# Antibody mutations at the surface of a Pirellulaceae acetyltransferase

The target was an acetyltransferase from Pirellulaceae: MMARQHCHMVNTTEPRAAKLRCSILKELFGSGGDSVWLEPPFRCDNGTNIYLGEKVYFNFDCVILDVCEVRIGNKVFIAPGVHIYAATHPLDAN

The starting antibody Fv, its heavy (H:) and light (L:) chains each numbered sequentially, was: VH: QVQLQQSGAELVRPGTSVKVSCKASGYSFEFSPMEWIKQRPGQGLEWIGVIELIQDNTNYNEKFRVKATLTADKSSSTAYMQLSSLTSDDSAVYFCARNPPEYWGQGTLVTVSA VL: DIVMTQAAPSVPVTPGESVSISCRSSKSFPPELLSFGLFWFLQRPGQSPQVLIYRVSKRHSGVPDRFSGSGSGTAFTLRISRVEAEDVGVYYCMQIYDDLGTFGSGTRLEIK

All structures and effects on binding described here came from computational prediction, not laboratory measurement.

## The light chain and the target's helices

Threonine in place of L:Phe36 left the binder's predicted hold on the target far looser than that of the parent, the best design so far. This CDR-L1 phenylalanine had lain against target residues His6, Met9, Ser23, Ile24 and Glu27, with a backbone hydrogen bond to Ser23. The mutant could not be placed reliably. A small polar side chain probably could not cover this helical patch as the ring had.

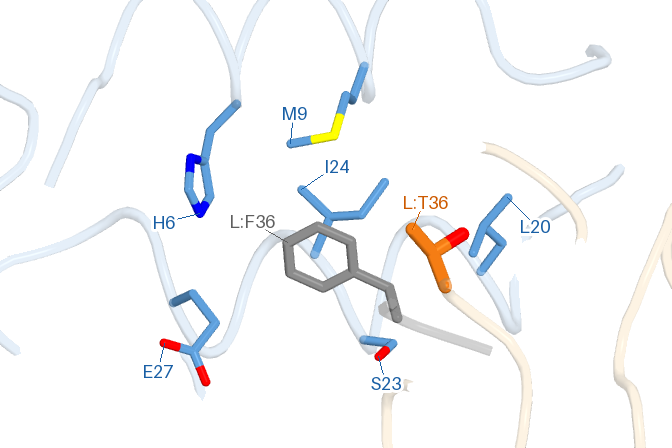
Threonine in place of L:Phe36, overlaid on the parent's pose near target His6, Met9 and Ile24, with the old side chain gray, the new one orange and target residues blue. Dashes in these pictures mark polar contacts in a single prediction; the text counts only contacts that most of the models share.

Predicted binding with isoleucine in place of L:Leu33 remained comparable. The leucine, also in CDR-L1, had rested on the target's Met9, and isoleucine kept that contact while reaching Leu20. The site apparently accepted either shape at this hydrophobic size, and the parent was retained.

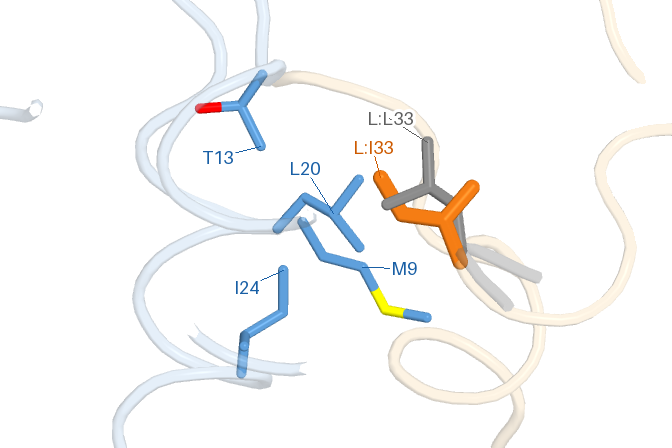
Isoleucine in place of L:Leu33, with target Met9, Leu20 and Ile24.

The next mutant carried tyrosine in place of L:Phe36 and glutamate in place of L:Tyr97, and its computed binding was far weaker than the parent's. L:Tyr97, in CDR-L3, had only grazed the target's Leu20, and no dependable pose emerged to show new contacts. A hydroxyl in the patch around Met9 or a charge near Leu20 could each have been costly.

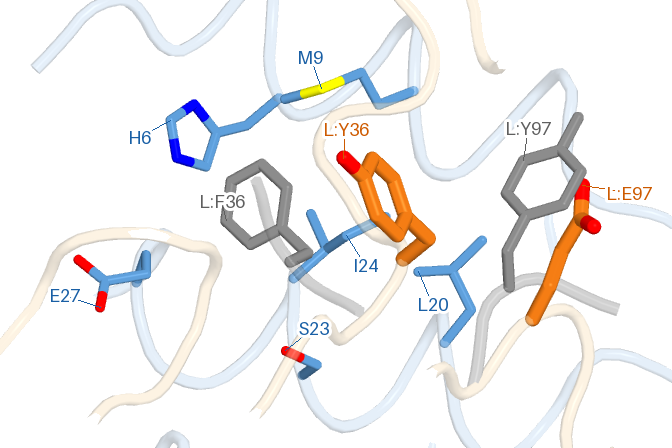
Tyrosine in place of L:Phe36 and glutamate in place of L:Tyr97, overlaid on the parent's pose near target Met9, Leu20 and Ile24.

For valine in place of L:Asp99, the prediction was flat. Like the aspartate, this CDR-L3 valine leaned on the target's Arg16. Its backbone and that of L:Asp98 gained hydrogen bonds to target Lys19, while H:Glu35 lost its salt bridge to that lysine. Gains and losses may have canceled, and the parent stayed.

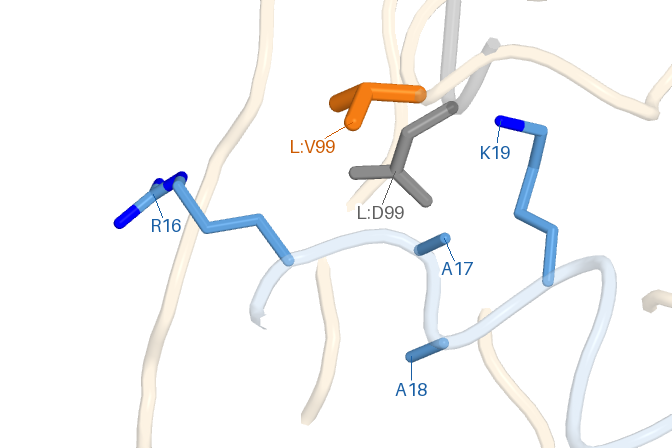
Valine in place of L:Asp99, with target Arg16, Ala17 and Lys19.

## CDR-H1 and the strands around Trp37

Glutamine in place of H:Phe31, together with tyrosine in place of L:Phe36, left the modelled hold far looser. H:Phe31 had spread across target Ser35, Val36, Trp37, Lys55 and Val56, a patch of strand and loop. The mutant had no trustworthy pose. Because aromatic contacts on both chains changed together, neither mutation could be blamed alone.

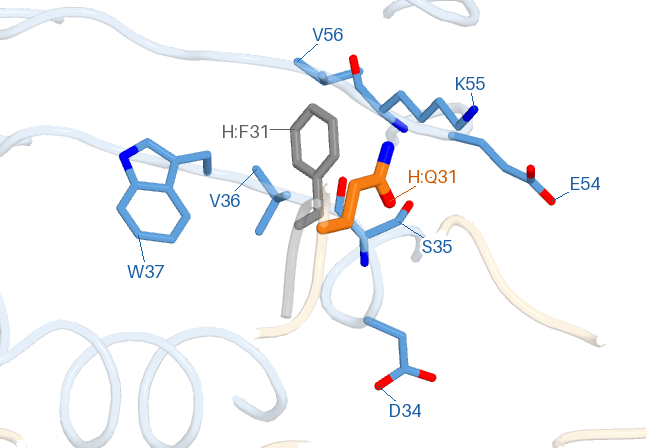
Glutamine in place of H:Phe31, overlaid on the parent's pose near target Val36, Trp37 and Lys55.

With glutamine in place of H:Phe31 and glutamate in place of L:Leu100, predicted binding deteriorated sharply. The CDR-L3 leucine had merely brushed the target's Lys19, and again the complex could not be modelled with confidence. Loss of the ring beside Trp37, shared with the previous mutant, was a plausible cause, although glutamine was never tested alone.

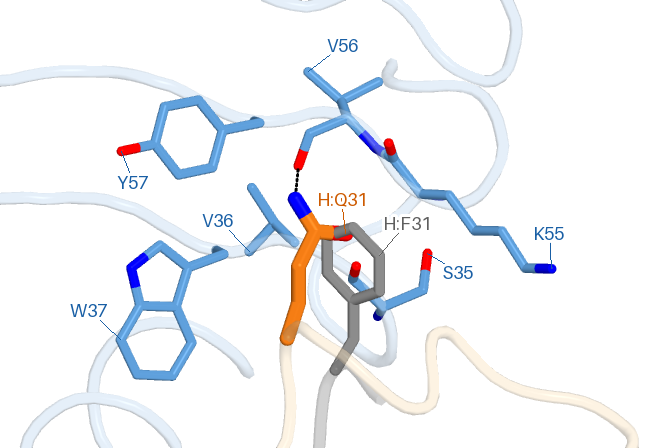
Glutamine in place of H:Phe31, with target Val36, Trp37 and Tyr57.

## The Lys19 helix and the neighboring strands

The mutant with asparagine in place of H:Pro100 and serine in place of L:Gly101 was predicted to bind far more strongly, and it became the parent. In CDR-H3, proline had touched target Cys22, Ser23 and Lys26, whereas asparagine packed only against Ser23. In CDR-L3, glycine had hardly met target Lys19, whereas serine hydrogen-bonded to it. That bond may have helped, as may a CDR-H3 backbone freed from the proline ring, but their shares were not separated.

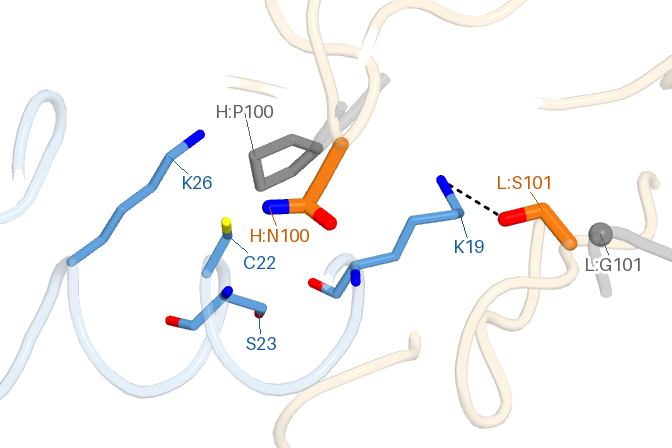
Asparagine in place of H:Pro100 and serine in place of L:Gly101, with target Lys19, Cys22, Ser23 and Lys26.

The call for tyrosine in place of H:Ser28 and leucine in place of H:Asn99 was a steep drop in predicted binding. The CDR-H1 tyrosine simply kept serine's contact with target Lys55. In CDR-H3, asparagine had hydrogen-bonded to target Lys19, but leucine made no lasting contact. H:Trp47 also left Lys19 as H:Pro33 met it, and H:Phe31 left Ser35. The missing hydrogen bond was a likely contributor, though the tyrosine could not be excluded.

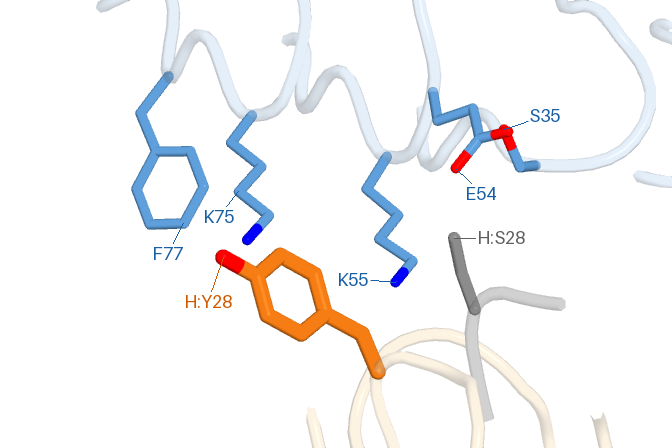
Tyrosine in place of H:Ser28, with target Glu54, Lys55 and Phe77.

Phenylalanine in place of H:Ile54, with isoleucine in place of H:Thr58, left the computed hold looser. Both lay in CDR-H2. The ring kept isoleucine's contacts with target Trp37 and Tyr57 and added Phe77, while position 58 had no stable target contact in either form. Elsewhere, H:Asn99 gained a hydrogen bond to Lys26 and L:Leu33 reached Leu20. These added contacts did not explain the decline.

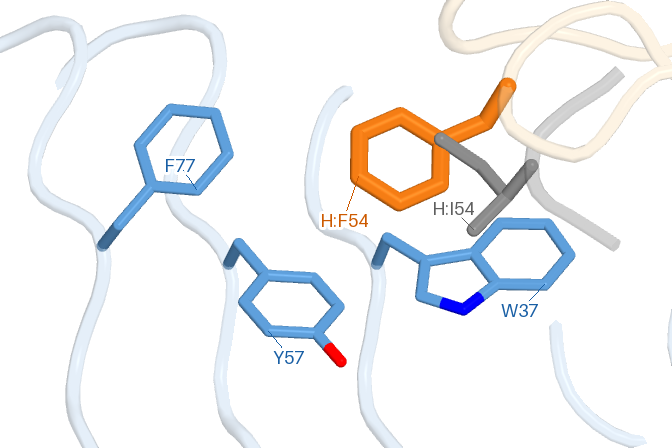
Phenylalanine in place of H:Ile54, with target Trp37, Tyr57 and Phe77.

Modelled binding with leucine in place of L:Ser101 deteriorated greatly. Leucine could not reproduce serine's hydrogen bond to target Lys19, and no credible pose was found. Since glycine had allowed a pose without that bond, leucine's bulk probably added to the damage.

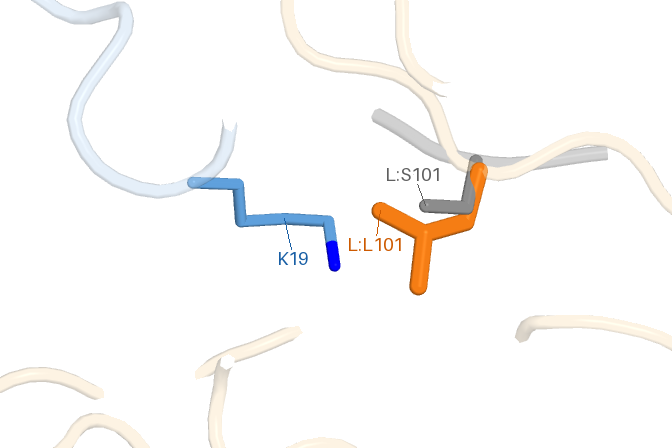
Leucine in place of L:Ser101, overlaid on the parent's pose beside target Lys19.

## The CDR-H1 and CDR-L1 contacts

With valine in place of H:Phe31, the mutant's predicted binding was weaker than the parent's. The ring had covered target Ser35, Val36, Trp37, Lys55 and Tyr57, but valine reached only Ser35. H:Pro33 again replaced H:Trp47 against Lys19, and L:Leu33 picked up Leu20. This single mutation suggested that the position needed a broad side chain, with hydrophobicity alone being insufficient.

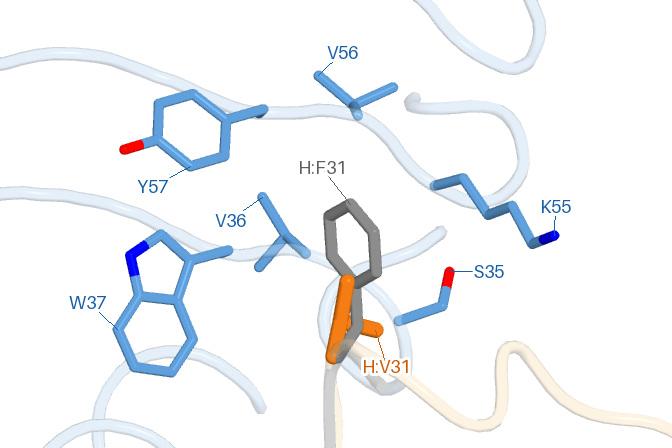
Valine in place of H:Phe31, with target Ser35, Val36, Trp37, Lys55 and Tyr57.

For valine in place of L:Leu33, predicted binding was down. Both residues touched the target's Met9, and H:Asn99 gained contact with Lys26, so the contacts offered no clear cause. Isoleucine had been tolerated in the earlier parent, which pointed to valine's smaller size rather than its branching.

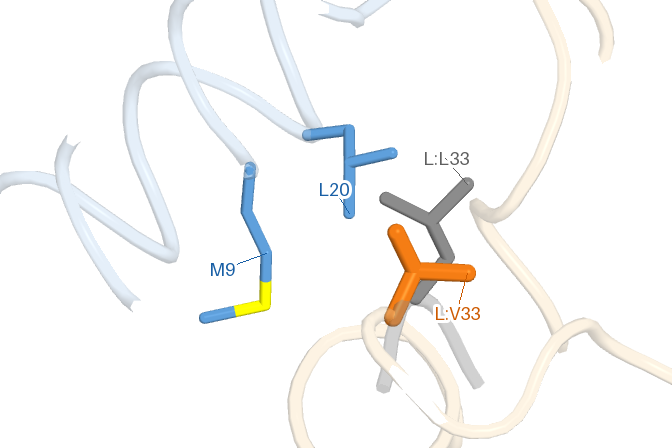
Valine in place of L:Leu33, with target Met9 and Leu20.

Methionine in place of L:Glu32 loosened the modelled hold. It kept glutamate's contact with target Met9 and extended to Gln5, while H:Trp47 once more gave way to H:Pro33 at Lys19. That rearrangement or the lost charge may have mattered, but the local contacts did not account for the result.

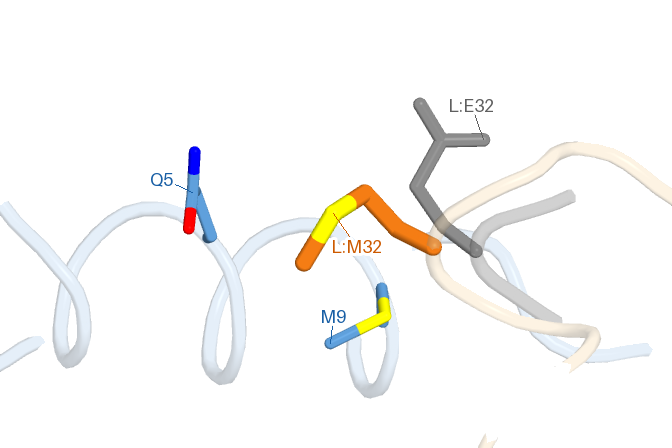
Methionine in place of L:Glu32, with target Gln5 and Met9.

## CDR-H3 and Lys26

Computed binding with aspartate in place of H:Glu102 improved, and this mutant became the parent. The shorter acid preserved the salt bridge to target Lys26. Nearby, H:Arg98 gained a salt bridge to target Asp34, and H:Asn99 a hydrogen bond to Ser23. Shortening the side chain perhaps let CDR-H3 settle into a better fit.

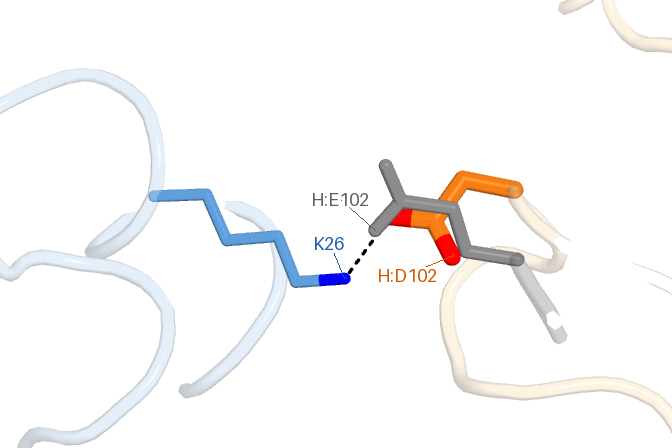
Aspartate in place of H:Glu102, with target Lys26.

The mutant bearing histidine in place of H:Arg98 and glutamate in place of H:Asn100 was predicted to bind more weakly than the parent. Arginine had paired with target Asp34 despite lying near the positive Lys26, whereas histidine made no persistent contact. Glutamate kept asparagine's hydrogen bond to Ser23 and formed a salt bridge with Lys26, but lacked its backbone bond to Lys19. Hydrogen bonds from H:Ser32 to the Asp34 backbone and from H:Asn99 to the Lys19 backbone also disappeared. These losses apparently outweighed the new pairing and smaller gains elsewhere.

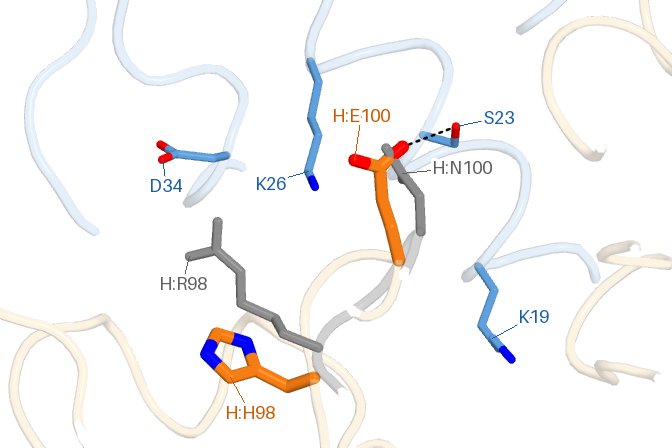
Histidine in place of H:Arg98 and glutamate in place of H:Asn100, with target Lys19, Ser23, Lys26 and Asp34.

## What the target asked of a binder

The best design carried asparagine in place of H:Pro100, aspartate in place of H:Glu102 and serine in place of L:Gly101. Its predicted binding far exceeded that of the starting antibody, and its interface was modelled with moderate confidence.

Its sequence was: VH: QVQLQQSGAELVRPGTSVKVSCKASGYSFEFSPMEWIKQRPGQGLEWIGVIELIQDNTNYNEKFRVKATLTADKSSSTAYMQLSSLTSDDSAVYFCARNNPDYWGQGTLVTVSA VL: DIVMTQAAPSVPVTPGESVSISCRSSKSFPPELLSFGLFWFLQRPGQSPQVLIYRVSKRHSGVPDRFSGSGSGTAFTLRISRVEAEDVGVYYCMQIYDDLSTFGSGTRLEIK

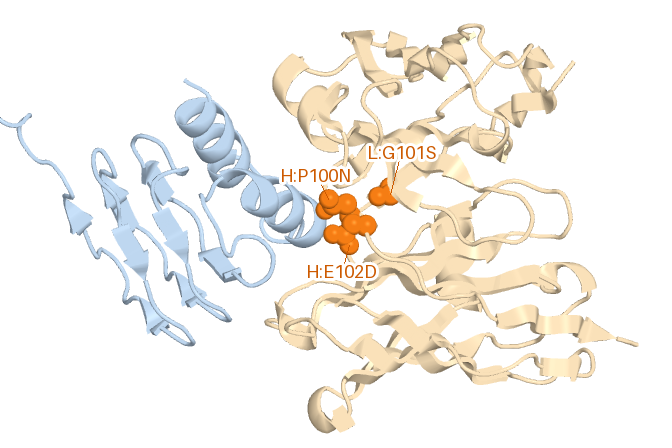
The final complex, with the target pale blue, the binder pale orange and side chains that differ from the start shown as orange spheres.

The predictions favored an aromatic contact on each side of a polar center. L:Phe36 covered the target's helical His6, Met9 and Ile24, and H:Phe31 covered the patch around Val36 and Trp37. Every mutant that replaced either ring had weaker predicted binding. Beside Met9, the models preferred leucine or isoleucine at L:33 and glutamate over methionine at L:32.

In the center, the favored design met target Lys19 and Ser23 with compact hydrogen-bonding residues, namely H:Asn99, H:Asn100 and L:Ser101. It also paired charges: H:Glu35 with Lys19, H:Asp102 with Lys26, H:Arg98 with Asp34 and L:Arg55 with Glu27. L:Asp99, by contrast, could give way to valine with little predicted effect.

The predictions argued against shrinking the phenylalanines or L:Leu33, against leucine at L:101, and less certainly against leucine at H:99. They also discouraged adding contacts for their own sake, since mutants that reached target Phe77 or Gln5, or added a salt bridge to Lys26, were still expected to bind less well.